# Side-chain changes in a minibinder against TsaE

The binder covered a largely helical surface of TsaE, a tRNA threonylcarbamoyladenosine biosynthesis protein from Alphaproteobacteria. On this surface, isoleucine, tyrosine and proline side chains lay beside a run of acidic residues. All structures and binding outcomes described here came from computation, not measurement.

Target sequence: MFELPDLNAVQRFAQALAPLIQPGDVIELKGTIGVGKTTFARALIRTLGGKEEVLSPTFTLVQTYHLDRLTVWHFDLFRLKHPIDIYELGIEEAMSDGLSLIEWPEKMAPYASRHRVEITFSFYIGEIRKASLKAHGHWRARLSKLSWPSDG

Starting binder sequence: MSREEREREIRRIMRKFQEVAVIYVRYVPDISDEELRYIGRLAKRSALRFWRRSGGKDEEEAKRLIDRVAAEEAEEGLRLVREELRRVRQ

This is the structural model for those sequences.
Amino acid sequence: MFELPDLNAVQRFAQALAPLIQPGDVIELKGTIGVGKTTFARALIRTLGGKEEVLSPTFTLVQTYHLDRLTVWHFDLFRLKHPIDIYELGIEEAMSDGLSLIEWPEKMAPYASRHRVEITFSFYIGEIRKASLKAHGHWRARLSKLSWPSDG
Amino acid sequence: MSREEREREIRRIMRKFQEVAVIYVRYVPDISDEELRYIGRLAKRSALRFWRRSGGKDEEEAKRLIDRVAAEEAEEGLRLVREELRRVRQ
């Protein structure tokens, strides 16, 4: 459980996760509308070296960011019609050597990666956010390397 | 990247989409021929994206190679789908 009281905390959370990321990784971003999924995605993309404006992909379903280390694929599947359509958006390519950041991952459910981390954002007291992590596959061991200064 | 390395990766992509199709029929056991052709098109588009990102420049060569590998993998792909359909329709 990670408390995220402000944008600086979101940035530090992204900075803590960035060293663990490898090509091919999948990060699922869960939570209600407005809870901070896109804010975190922006923070992570910038931490990984992104310089451009990070636009929400709600209507385009996907945006890509070609960074020095890897390409980041930011998916928002809210408007995805059928789970298999994720392959029209290029998920197979993203999973081969990029980083996939997936908002509304339940929309692709039968095609979820076996190796992924779920980040669930929720509201806490007032407008303070929390994030929780659930690891699948090789992320279970990888998350043990996560360094967070408080009760994180 | 050599032509042989590209061909191997294109074949891996075609086989990945065989798995996609097998998963699909578990949830859509009344799959139509049109839906199977759509999955085939997804596979070819993925292979073409790979060709471009790996530095391939000759689009006509890419299409010929992709079509050939897809044809070589088609019989096994259809066999796997039909086997799964028999299992789910019991």
């Amino acid at each position: 459980m990670f408390e995220l009281p402000d944008l600086n905390a979101v940035q530090r959370f992204a900075q803590a996760l960035a060293p663990l990321i490898q090509p091919g990784d999948v990060i699922e971003l869960k939570g209600t509308i407005g809870v901070g999924k896109t804010t975190f995605a922006r923070a992570l993309i910038r931490t990984l070296g992104g310089k451009e404006e990070v636009l929400s992909p709600t209507f385009t379903l996907v945006q890509t960011y070609h960074l020095d280390r890897l390409t980041v694929w930011h998916f928002d599947l809210f408007r995805l019609k059928h789970p298999i359509d994720i392959y029209e958006l290029g998920i197979e390519e993203a999973m081969s050597d990029g980083l996939s950041l997936i908002e509304w991952p339940e929309k692709m459910a039968p095609y979820a990666s076996r190796h992924r981390v779920e980040i669930t954002f929720s509201f806490y007291i007032g407008e303070i956010r929390k994030a929780s992590l659930k690891a699948h596959g090789h992320w279970r061991a990888r998350l043990s390397k996560l360094s967070w200064p408080s009760d994180g | 990247m050599s032509r042989e390395e590209r061909e191997r990766e294109i074949r891996r992509i075609m086989r990945k989409f065989q798995e996609v199709a097998v998963i699909y029929v578990r949830y859509v056991p009344d799959i139509s021929d049109e839906e199977l052709r759509y999955i085939g098109r997804l596979a070819k588009r993925s292979a073409l994206r790979f060709w471009r990102r790996s530095g391939g420049k000759d689009e006509e060569e890419a299409k010929r190679l992709i079509d050939r590998v897809a044809a070589e993998e088609a019989e096994e792909g259809l066999r796997l789908v039909r086997e799964e359909l028999r299992r789910v329709r019991q």

The 90-residue minibinder met the target with two helices. Helix 1 laid F17, V20, I23, Y24 and Y27 across target I84, Y87, E92, P110 and Y111, while its R12 paired with E92. From helix 2, I39 rested on target I84, L42 lay against Y87 and E88, and polar side chains engaged D85, E88, E92 and E93. All changes below were made in the binder.

## F17Y

Changing F to Y at position 17 was predicted to impair binding. The phenylalanine, in helix 1, had rested against target Y87 and E92, but the new design could not be placed reliably. The added hydroxyl may have been costly to bury there.

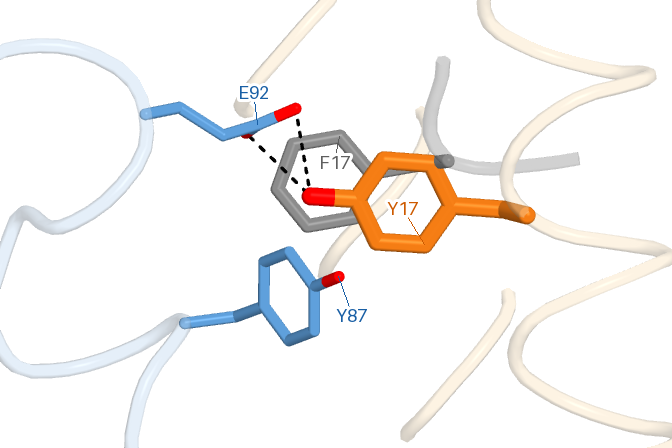
F17Y beside target Y87 and E92, with the old side chain gray, the new one orange and target residues blue. Dashes in these pictures mark polar contacts in a single prediction; the text follows the consensus of the predictions, so the two can differ.

## K63E

Predicted affinity was higher with K to E at position 63, and this became the best design so far. Neither side chain, in helix 3, kept contact with the target, so the interface did not explain the gain.

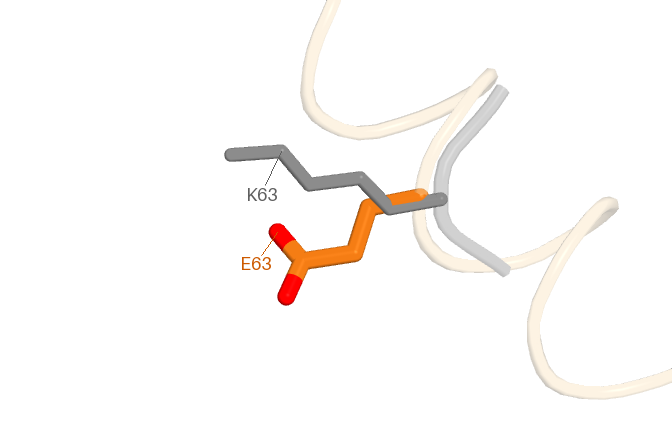
K63E, with no target residue near enough to draw.

## I13K, V20R and Y24W

Combining I to K at position 13, V to R at 20 and Y to W at 24 gave a much poorer predicted binder, with no dependable placement. In helix 1, I13 had grazed target E92, V20 had nestled among I84, Y87 and Y111, and Y24 had covered I84. A long, charged arginine probably suited the nonpolar site of V20 badly, although no change was tested alone.

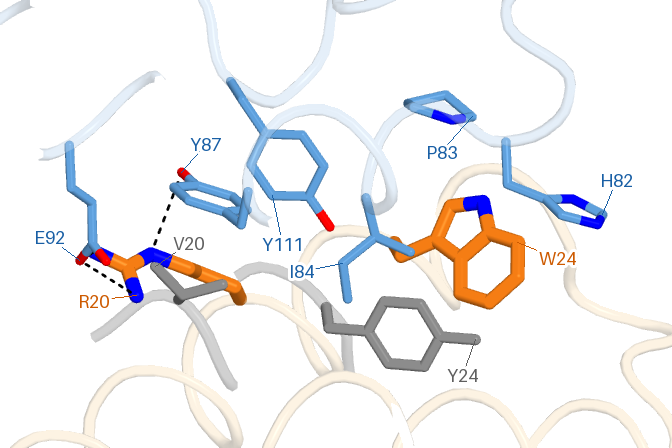
V20R and Y24W near target I84, Y87 and Y111.

## S46A

The change of S to A at position 46 was predicted to improve binding and was kept. This helix 2 serine, initially hydrogen-bonded to target E92, only brushed it in the best design so far. Alanine sat against E92, and binder R49 gained a salt bridge to the same glutamate. A small, helix-favoring residue may have served better than an underused hydroxyl.

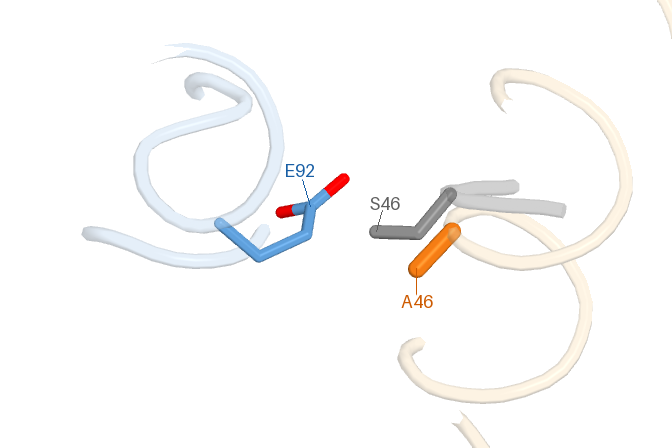
S46A beside target E92.

## R3E, M14F, P29G and D33E

With R to E at position 3, M to F at 14, P to G at 29 and D to E at 33, predicted binding was stronger, and all four were carried forward. None of these positions held a steady target contact before or after. Elsewhere, binder Y24 gained a backbone hydrogen bond to target Y111, and R53 a hydrogen bond to S96. Binder L42, A46 and R49 lost contacts with I84, E92 and the Y87 backbone, respectively. The effect appeared indirect and could not be assigned to one change.

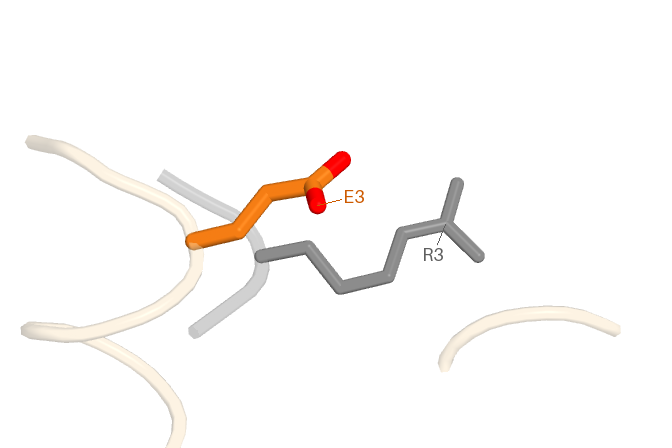
R3E, with no target residue close enough to show.

## Y38R

Changing Y to R at position 38 left predicted affinity about the same and was not kept. The helix 2 tyrosine had hydrogen-bonded to target D85 and E88; arginine formed salt bridges with both and lay against E88. This acidic pair seemed to accept either a neutral or a charged donor.

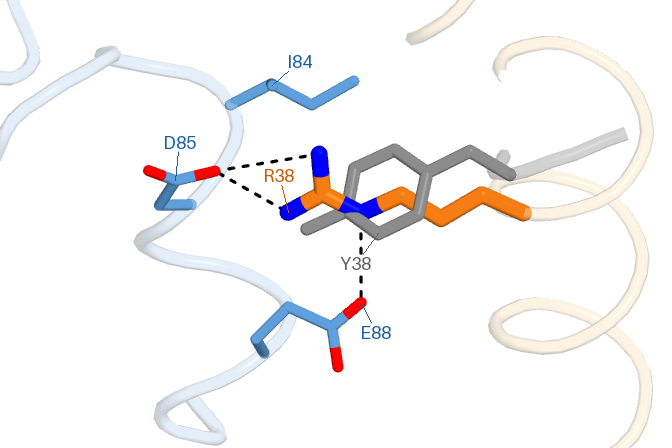
Y38R near target I84, D85 and E88.

## V28E, Y38R and G56V

A design with V to E at position 28, Y to R at 38 and G to V at 56 was expected to bind about as well as the best so far, and was set aside. R38 again paired with target D85 and E88, while positions 28 and 56 stayed out of contact. Binder R49 gained a salt bridge to E92, but V20 and Y24 lost their backbone hydrogen bonds to Y111, and R53 no longer lay against E93. Gains and losses may have cancelled.

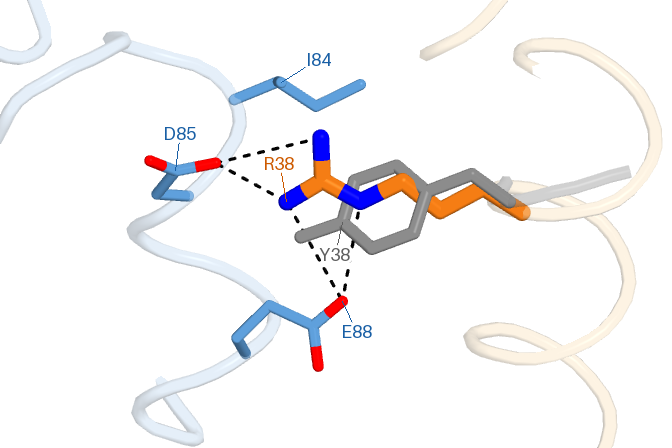
Y38R with target I84, D85 and E88.

## I13L, F17A and L42M

Predicted binding was far weaker after I to L at position 13, F to A at 17 and L to M at 42. I13 had only skimmed target E92, whereas F17 and L42 had both leaned on Y87, as well as on E92 and E88, respectively. No reliable complex emerged. Removal of the aromatic ring was a plausible cause, though not an isolated one.

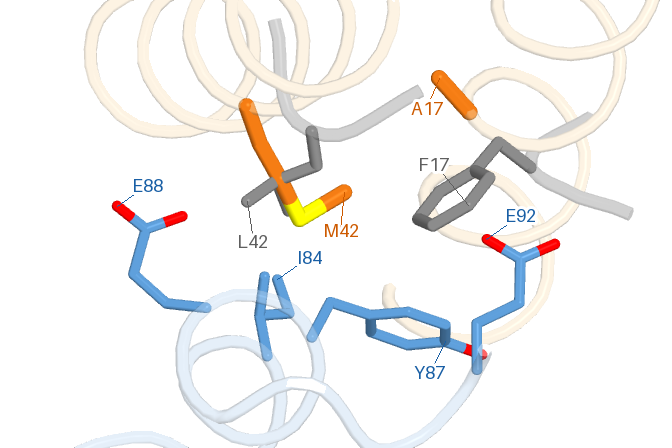
L42M and F17A near target I84, Y87, E88 and E92.

## I39A

On its own, I to A at position 39 was predicted to impair binding severely. The helix 2 isoleucine had pressed on target I84, which alanine failed to reach, and binder Y24 lost its backbone hydrogen bond to Y111. Nonpolar bulk here apparently helped to seat both helices.

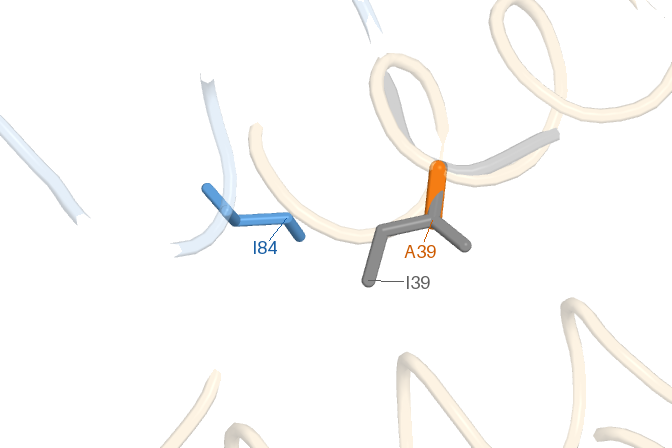
I39A beside target I84.

## I13V, F17M and I39V

Changing I to V at position 13, F to M at 17 and I to V at 39 made predicted affinity much lower. V13 no longer reached target E92, M17 kept Y87 but lost E92, and V39 scarcely met I84. Binder Y38 gained contact with I84, while Y24 lost its bond to Y111. Even these conservative changes together seemed to leave the interface underfilled.

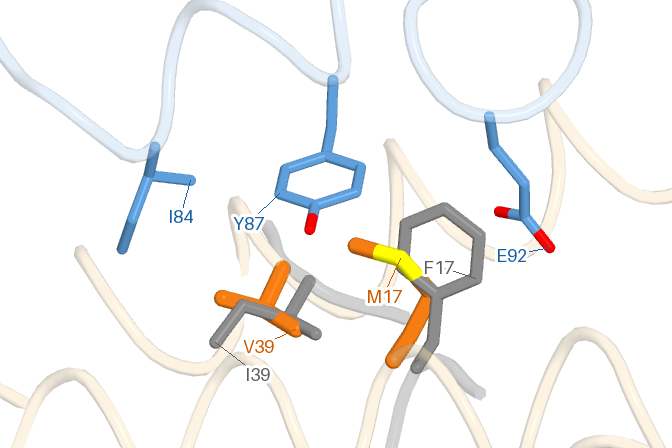
F17M and I39V near target I84, Y87 and E92.

## R53Y

The design carrying R to Y at position 53 was expected to be a much weaker binder. The helix 2 arginine had lain along target E93, formed a salt bridge with it and hydrogen-bonded to S96. Tyrosine made no lasting contact, suggesting that this acidic edge needed a flexible, positive side chain.

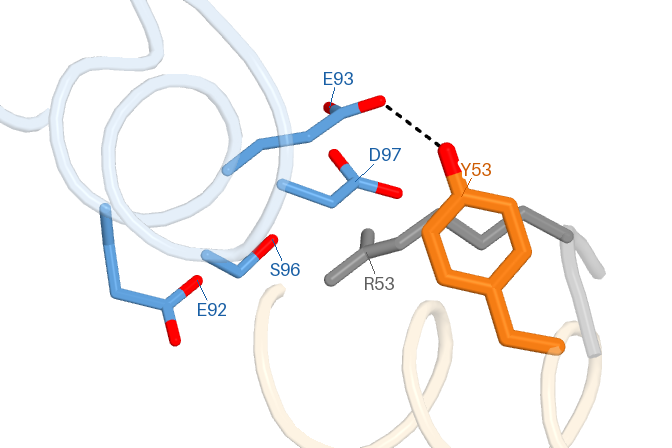
R53Y near target E92, E93, S96 and D97.

## F17Y, Y24R and A46G

Together, F to Y at position 17, Y to R at 24 and A to G at 46 lowered predicted affinity sharply and left the binder's position uncertain. The original residues had touched target Y87 and E92 (F17), I84 and Y111 (Y24) and, faintly, E92 (A46). Beyond the already unfavorable Y17, arginine may have covered I84 poorly, and glycine may have loosened helix 2.

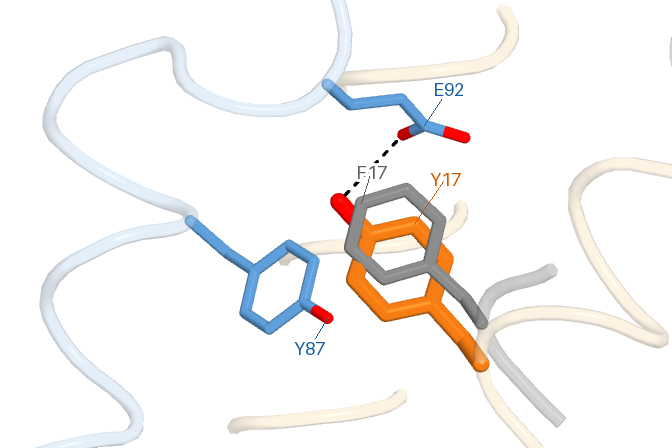
F17Y beside target Y87 and E92.

## Y38R, G40A and L42M

A better predicted binder resulted from Y to R at position 38, G to A at 40 and L to M at 42, and it became the best design so far. R38 replaced hydrogen bonds to target D85 and E88 with salt bridges. M42 kept the contact with E88 but not Y87, and A40, though out of contact, may have steadied helix 2. Because R38 alone had made little difference, the gain probably involved the other changes or their combination.

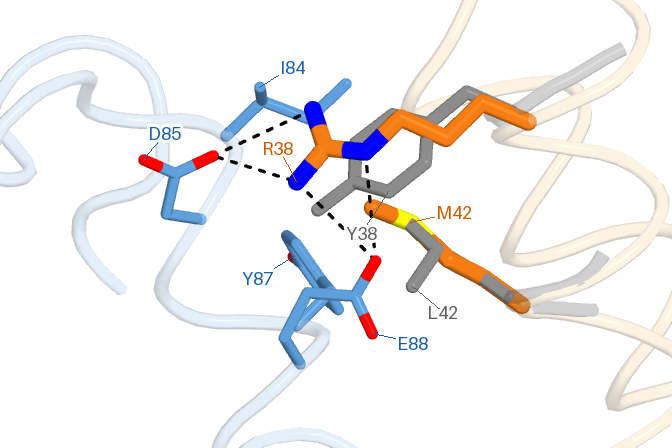
Y38R and L42M near target I84, D85, Y87 and E88.

## R12Y, F17V and V20I

Changing R to Y at position 12, F to V at 17 and V to I at 20 was predicted to impair binding greatly, and no trustworthy arrangement was found. R12 had by then lost steady target contact, but F17 and V20 had both pressed on target Y87. Shrinking one while enlarging the other may have spoiled that fit.

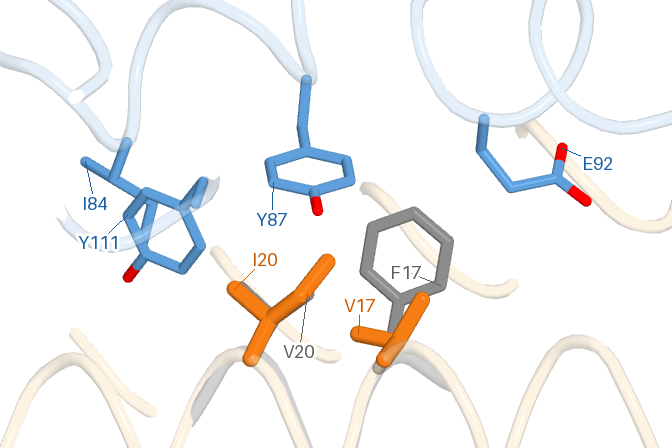
V20I and F17V laid onto the earlier design's pose, with target I84, Y87, E92 and Y111.

## F17Y with R38 and M42 present

In this background, F to Y at position 17 gave weaker predicted binding. Y17 retained target Y87 but lost E92, and binder R53 stopped resting against E93. The hydroxyl again seemed poorly accommodated.

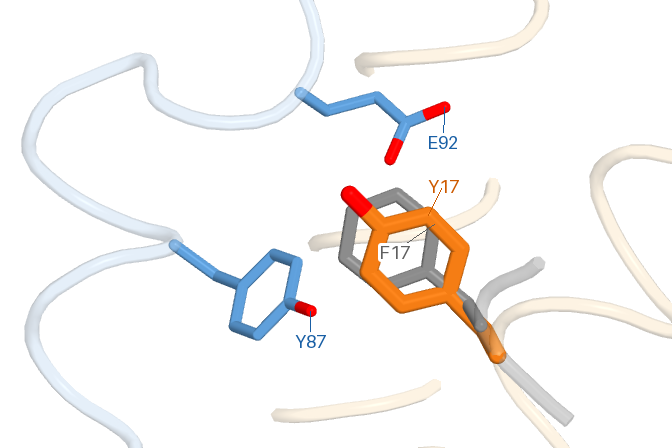
F17Y with target Y87 and E92.

## What the predictions favored

The best design overall carried R3E, M14F, P29G, D33E, Y38R, G40A, L42M, S46A and K63E. Its interface was modelled with confidence, and its predicted binding was far stronger than that of the starting design.

Final binder sequence: MSEEEREREIRRIFRKFQEVAVIYVRYVGDISEEELRRIARMAKRAALRFWRRSGGKDEEEAERLIDRVAAEEAEEGLRLVREELRRVRQ

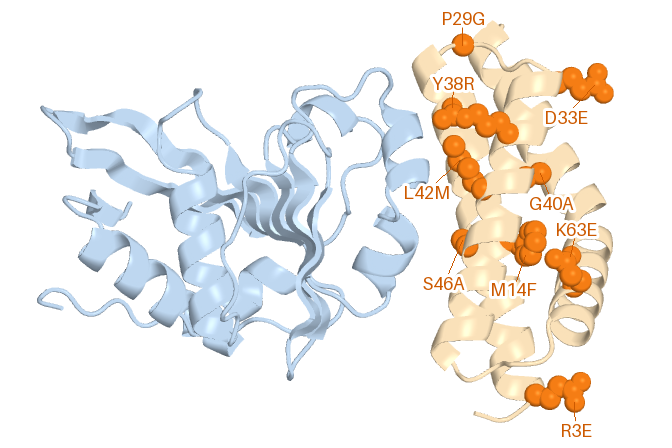
The final complex, with the target pale blue, the binder pale orange and side chains that differ from the start as orange spheres.

The predictions favored close nonpolar packing around target I84, Y87, P110 and Y111. Binder F17 and I39 had the clearest support, since single changes at each lowered predicted affinity. V20 and Y24 also met this patch, though they were changed only in combinations, and I23 and Y27 covered its edge untested.

Along target D85, E88 and E93, the favored design presented arginines at binder positions 38, 45, 49 and 53. Position 53 depended on its arginine when compared with tyrosine, whereas position 38 accepted either. Alanine was preferred to serine at 46, and leucine or methionine fitted at 42.

The predictions argued against a hydroxyl at position 17, a shorter side chain at 39 and loss of the positive charge at 53. Less certainly, they also disfavored a smaller residue at 17 and added bulk or charge at 20 and 24.